Side-chain replacements in a nanobody modelled against a YchJ-like protein

The target is a YchJ-like middle NTF2-like domain-containing protein from unclassified Planctomycetota.

Target sequence: MNWPPNEECPCHSGTKYKRCCRPLHRGSAAETPAALMRSRFSAFACGLSRHVMDTTHPDGTAFEADRAAWERSIQTFSDGIEFAGLEILSSDIDGDEGHVSFRAMLLHAGKDASFTEHSRFLKEGGRWLYHSGTIE

Starting nanobody, numbered sequentially along the chain: QVQLQESGGGLVQPGGSLRLSCTASESIYSLMFMGWYRQISGKERELVARIGILNDTIDYSDSVKGRFTITRDNTKNTVYLQMNSLKRGDTAVYYCNAQRISLGEPQNIWGQGTQVTVSS

In silico complex, binder last:
Amino acid sequence: MNWPPNEECPCHSGTKYKRCCRPLHRGSAAETPAALMRSRFSAFACGLSRHVMDTTHPDGTAFEADRAAWERSIQTFSDGIEFAGLEILSSDIDGDEGHVSFRAMLLHAGKDASFTEHSRFLKEGGRWLYHSGTIE
Amino acid sequence: QVQLQESGGGLVQPGGSLRLSCTASESIYSLMFMGWYRQISGKERELVARIGILNDTIDYSDSVKGRFTITRDNTKNTVYLQMNSLKRGDTAVYYCNAQRISLGEPQNIWGQGTQVTVSS
Repeated sequence: MNWPPNEECPCHSGTKYKRCCRPLHRGSAAETPAALMRSRFSAFACGLSRHVMDTTHPDGTAFEADRAAWERSIQTFSDGIEFAGLEILSSDIDGDEGHVSFRAMLLHAGKDASFTEHSRFLKEGGRWLYHSGTIE
Repeated sequence: QVQLQESGGGLVQPGGSLRLSCTASESIYSLMFMGWYRQISGKERELVARIGILNDTIDYSDSVKGRFTITRDNTKNTVYLQMNSLKRGDTAVYYCNAQRISLGEPQNIWGQGTQVTVSS
């Protein structure tokens, strides 16, 4: 999906897409774990499966070696879910490790599928990558 | 936390049938997948049947294809496993499994297991 650059970002930051997640979707490195997490949320919302895959740490359990199957599973998720809201609850950085707690407000067939996650991020080669998380 | 309640196990003769059910404590619409694994004594836990909630894909292990059928009732947050033509080799503890919707890390939930015994 090619989200309009002048519309509000699908990450629900209140900022235009072109000034929020679009640069990250186009290849810029996220400055913080929270910015990366927002960009992954909006990538799911826009069906940008490659961004999700390319920002997943290979040592995390979310990483899948079969890229074609992984891409299809992400696309199925993106197509089946309404990404209604996102709230960052906390974030911190300690060197090359970061953590973000967030509330994802999701709808599946009009039914509530929202969750809260505490996520771990690792910085490698100057770039933040999603490693793992725990749903509360 | 999502919890899974299993029922329907028991003792049956070869060639018989059983129906397992598994009810989630949370809306099935919060799940990616729901289904069953089994553990045959002395072996590792293995997939039996799984249904995708988002896309209705169904996966069966080769050993049960044509004999077992997984279905779901979204209004009851329940999946059913109809097990027909049971063989002694199907004797195992059957575990309900679900995966919660997430934006990265898979969140697997397991039931306590129900014994299925196929014996004359």

All structures and binding effects described here are computer predictions, not laboratory measurements.

Trial 1 makes I101S+G104V in the binder's CDR3 and is predicted to bind far worse than the start. Originally, I101 rests against target F77 and G104 grazes target R40, A62 and Y130. The variant cannot be placed reliably. Serine may give up a useful hydrophobic contact, or valine may crowd a turn that needs glycine.

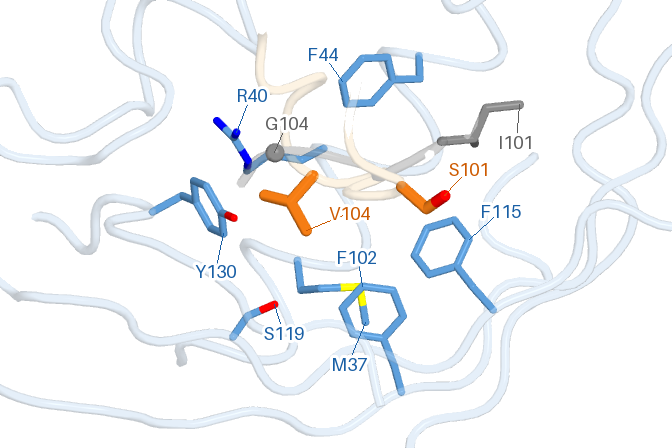
G104V+I101S near target R40, F44, F115 and Y130, with old side chains gray, new ones orange and target residues blue. Here and below, any dashes link polar atoms that lie close in one sampled model; some don't hold up in repeat predictions, and the text doesn't count them.

Trial 2, Y29I+I53S, comes out far behind the start in the prediction. Binder Y29 in CDR1 lies along target H108, A109 and K111, and I53 in CDR2 also meets H108. No dependable arrangement emerges for the variant, perhaps because both replacements take surface away from the same target loop.

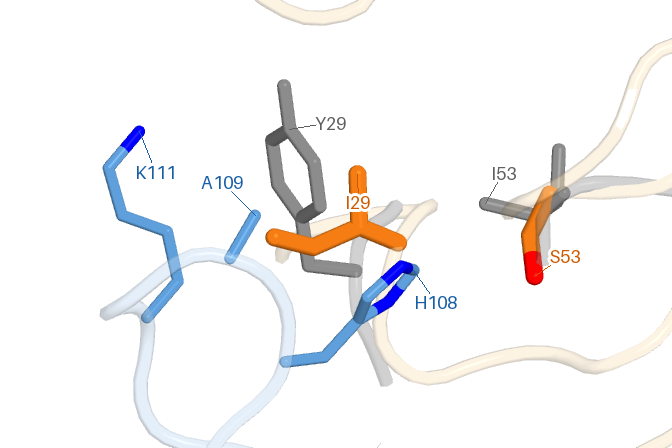
Y29I+I53S laid onto the earlier design's pose, with target H108, A109 and K111.

Trial 3, I53T+L103Y, is predicted to be strongly deleterious. Binder L103 in CDR3 sits among target F41, F44, F77, F102 and F115. Tyrosine keeps most of these neighbours and hydrogen-bonds to target M37 and R40, but leaves F77. Binder T53 trades packing against target H108 for a backbone hydrogen bond. The aromatic pocket may prefer a compact, nonpolar occupant, though neither replacement is tested alone.

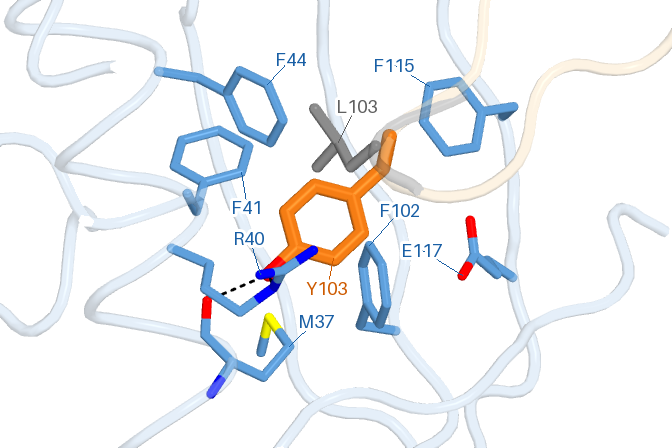
L103Y among target M37, R40, F41, F44, F102 and F115.

Trial 4 introduces R100K+I101N in CDR3, and predicted binding is much worse. Binder R100 normally hydrogen-bonds to the backbone of target S114 and leans on I135. The variant's position is too uncertain to read contacts from. As in trial 1, a polar residue replaces the isoleucine facing target F77, a plausible shared cause.

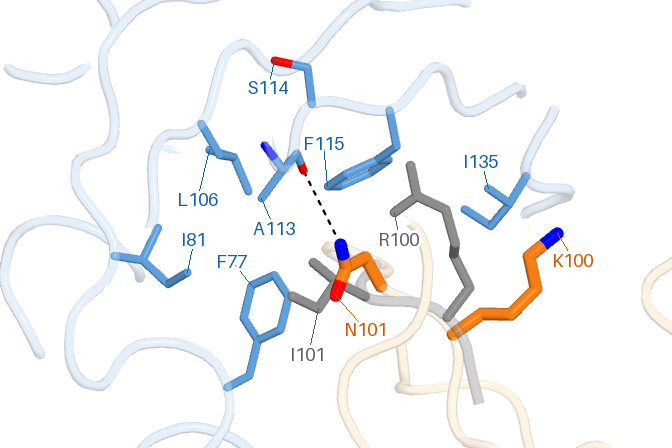
I101N+R100K with target F77, I81, S114 and I135.

Trial 5, L54V+S102N, is predicted to bind worse than the start. In CDR2, L54 reaches target F77, I81 and H108, whereas the shorter valine meets only H108 and A109. In CDR3, N102 settles against target I135, but binder R100 and E105 lose hydrogen bonds to target S114 and Y130, respectively. Withdrawing from the hydrophobic F77 and I81 may be part of the cost.

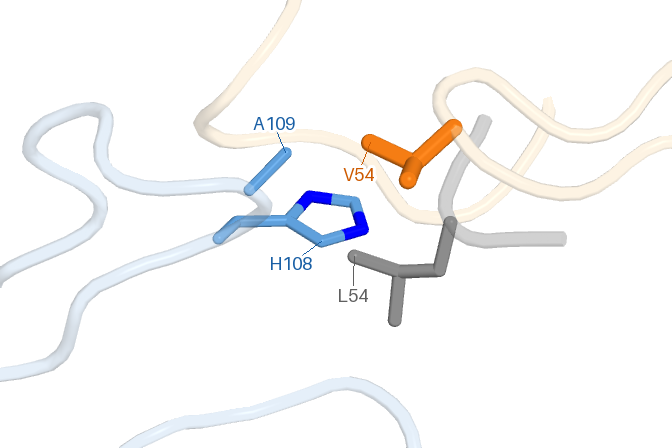
L54V beside target H108 and A109, with the old binder laid onto the new pose.

Trial 6 puts aromatic rings at the same positions, L54F+S102Y, and falls far behind in the prediction. Binder F54 keeps target H108 but loses F77 and I81, while Y102 only skims target F77 and F115. The extra bulk brings no closer packing at either position, suggesting that shape matters as well as hydrophobicity.

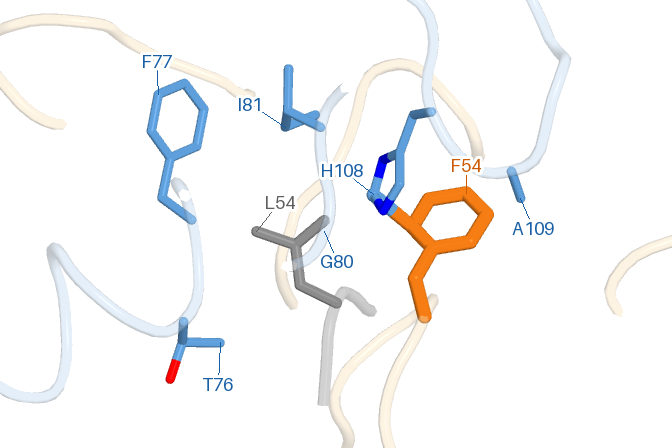
L54F with target F77, I81 and H108.

Trial 7, M32E+E105V, is predicted to be neutral, so the start remains the best design so far. In CDR1, E32 largely gives up methionine's contact with target F77, while binder I101 gains target H108. In CDR3, V105 loses the hydrogen bonds to target T61 and Y130 and lies against G133 and I135. Both replacements may be harmless, or their effects may cancel.

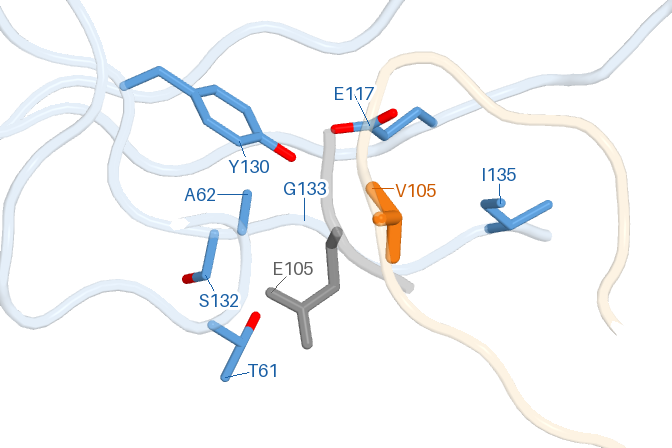
E105V near target T61, Y130, G133 and I135.

Trial 8, Y29T+S102F, is predicted to bind much worse. Threonine removes the binder ring that covers target H108, A109 and K111, and phenylalanine adds bulk where serine just brushes target F77, F115, E117 and I135. Either could be disruptive, and the modelled complex is too uncertain to tell.

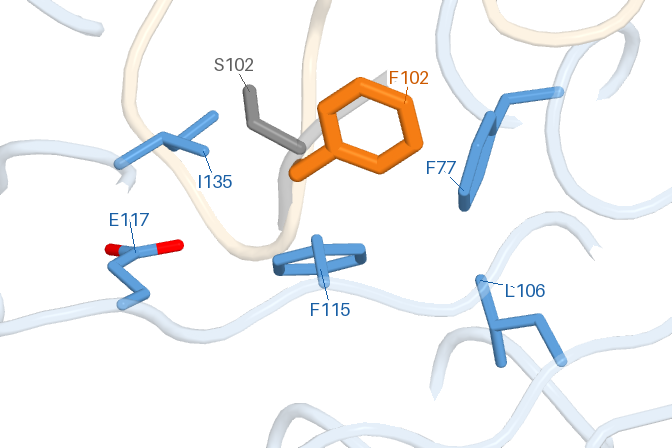
S102F with target F77, L106, F115, E117 and I135.

Trial 9 combines I101W+E105V and lands far behind the start in the prediction. The variant finds no trustworthy placement. Since E105V is tolerated in trial 7, albeit with another partner, suspicion falls on tryptophan, which may be too large for the space beside target F77.

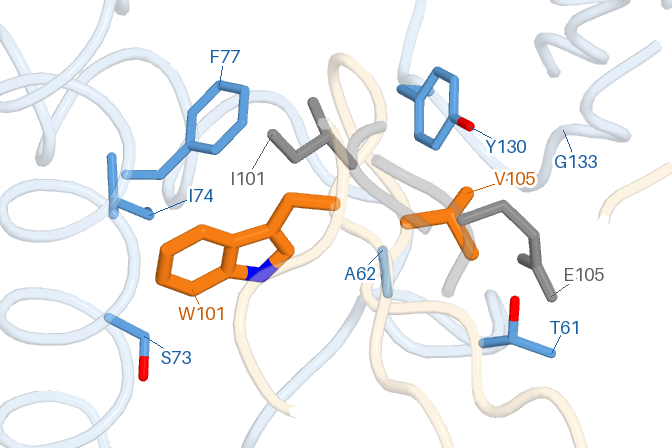
E105V+I101W with target T61, F77, Y130 and G133.

Trial 10, Y29H+M32L in CDR1, is predicted to be highly deleterious. Binder L32 preserves the contact with target F77, but H29 retains only target K111, losing A109 and both the packing and the backbone hydrogen bond with H108. Binder R100 and E105 also lose hydrogen bonds, although S102 gains one to target E117. The looser hold on the H108 loop seems the likelier cause.

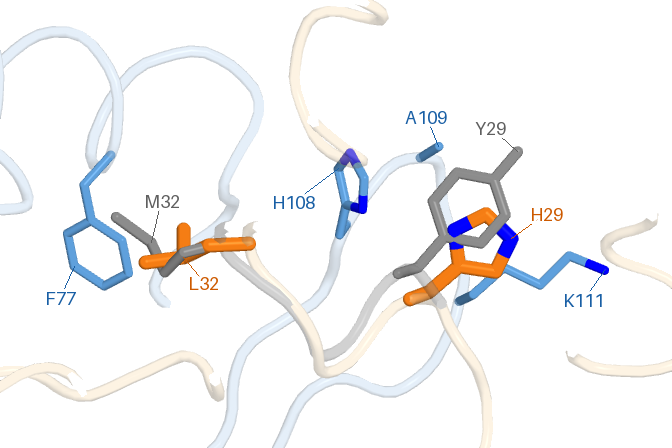
Y29H+M32L with target F77, H108, A109 and K111.

Trial 11, M32E+I53L, is predicted to bind better and becomes the best design so far. Binder L53 exchanges packing against target H108 for a backbone hydrogen bond. As in trial 7, E32 eases away from target F77 and binder I101 gains H108, so that shift probably follows M32E. The gain comes despite losing the bond from binder R100 to target S114. The new backbone bond may help, but T53 forms it too in trial 3, so it is no guarantee.

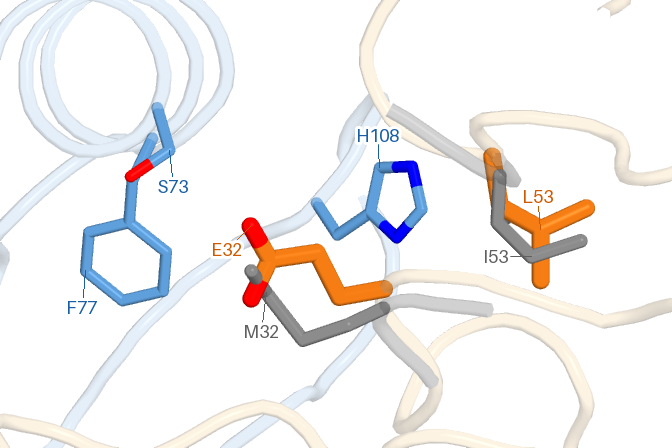
I53L+M32E with target S73, F77 and H108.

Trial 12 adds F33S+S102T to that design and comes out ahead in the prediction, so both are carried forward. Binder T102 fits against target F115 and I135, which serine only brushes, plausibly thanks to its added methyl group. Neighbouring I101 extends to target I81 and A113. Binder position 33 in CDR1 has no persistent target contact before or after, so any contribution from it is presumably indirect.

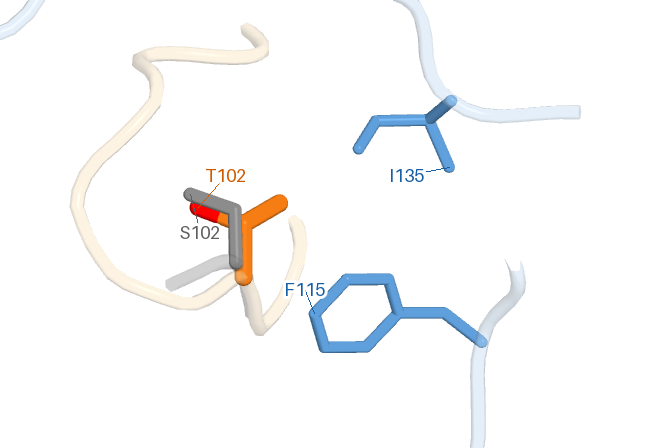
S102T with target F115 and I135.

Trial 13, E32V+I101F, is predicted to bind far worse than the best design so far, from trial 12. Binder V32 makes no lasting target contact, and F101 keeps target F77, I81 and A113 but swaps H108 for F115. Binder L103 gains backbone hydrogen bonds, while E105 loses its bond to target Y130 and its packing with S132 and G133. The larger ring may shift how CDR3 sits.

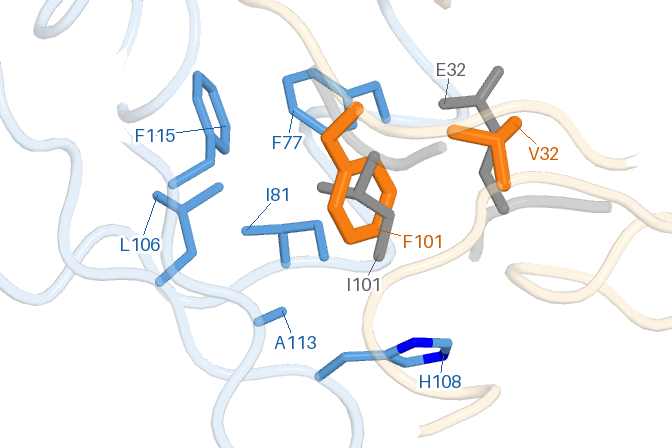
I101F+E32V with target F77, I81, H108, A113 and F115.

Trial 14 makes L54I+I101T, and the prediction puts it far behind the trial 12 design. Binder I54 keeps all of leucine's partners and adds target G80. T101 holds on to target F77 but loses I81, H108 and A113. This points to the smaller, more polar threonine as the probable cause.

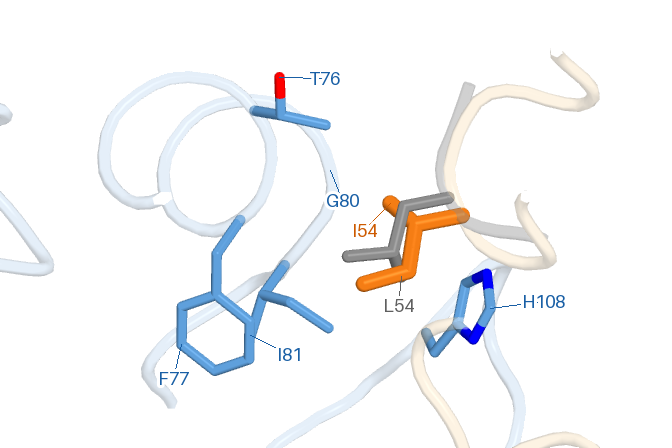
L54I with target F77, G80, I81 and H108.

Trial 15, S30I+G52N, is predicted to be beneficial relative to the trial 12 design, and both replacements are kept. In CDR1, I30 only grazes target D112 and A113, as serine does. In CDR2, N52 comes into faint contact with target T76, where glycine has no regular partner. These marginal contacts do not explain the gain.

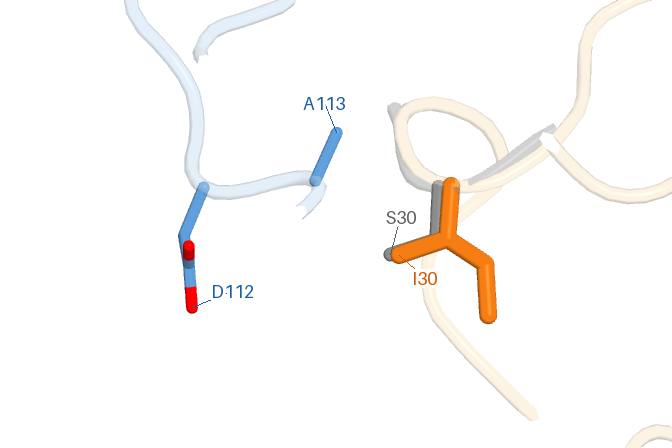
S30I beside target D112 and A113.

The best design overall is that of trial 15, carrying S30I+M32E+F33S+G52N+I53L+S102T. It is predicted to bind far better than the start, and its interface is modelled with confidence.

Final sequence: QVQLQESGGGLVQPGGSLRLSCTASESIYILESMGWYRQISGKERELVARINLLNDTIDYSDSVKGRFTITRDNTKNTVYLQMNSLKRGDTAVYYCNAQRITLGEPQNIWGQGTQVTVSS

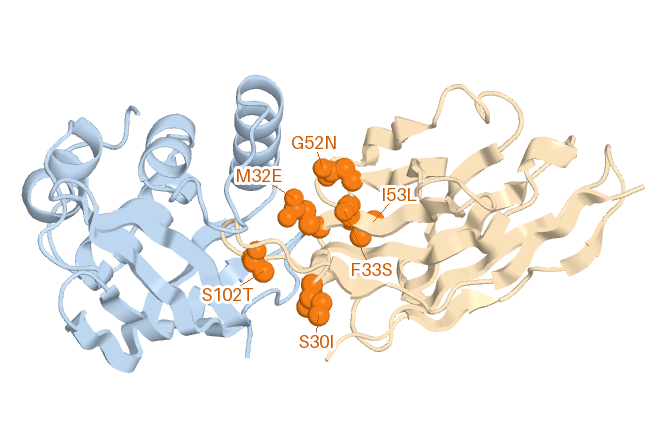
The whole final complex, with the target pale blue, the binder pale orange and side chains that differ from the start as orange spheres.

The predictions favor a binder whose CDR3 brings medium-sized aliphatic side chains to the target's aromatic surface. Leucine at binder 103 fills the pocket of target F41, F44, F77, F102 and F115. Isoleucine at 101 spans target F77, I81, H108 and A113, and a small threonine at 102 meets target F115 and I135. Further along, binder E105 hydrogen-bonds to target T61, Y130 and G133, though valine is tolerated there in one pairing. Binder P106 lies against target T61 and A62, and Q107 against I135.

The predictions also favor a close hold around target H108. That means tyrosine at binder 29, leucine at 53 with its backbone bonded to H108, and leucine at 54 bridging to target F77 and I81, with N55 alongside target T76. Binder I30, E32, S33 and N52 belong to the favored design but have little or no direct contact.

Because replacements come in pairs, the cautions are inferences. The predictions disfavor designs with polar or aromatic residues at binder 101, aromatic rings at 102, tyrosine at 103, smaller residues at 29, or side chains at 54 that let go of target F77 and I81. Added bulk or new hydrogen bonds appear to be worth little when they disturb this hydrophobic fit.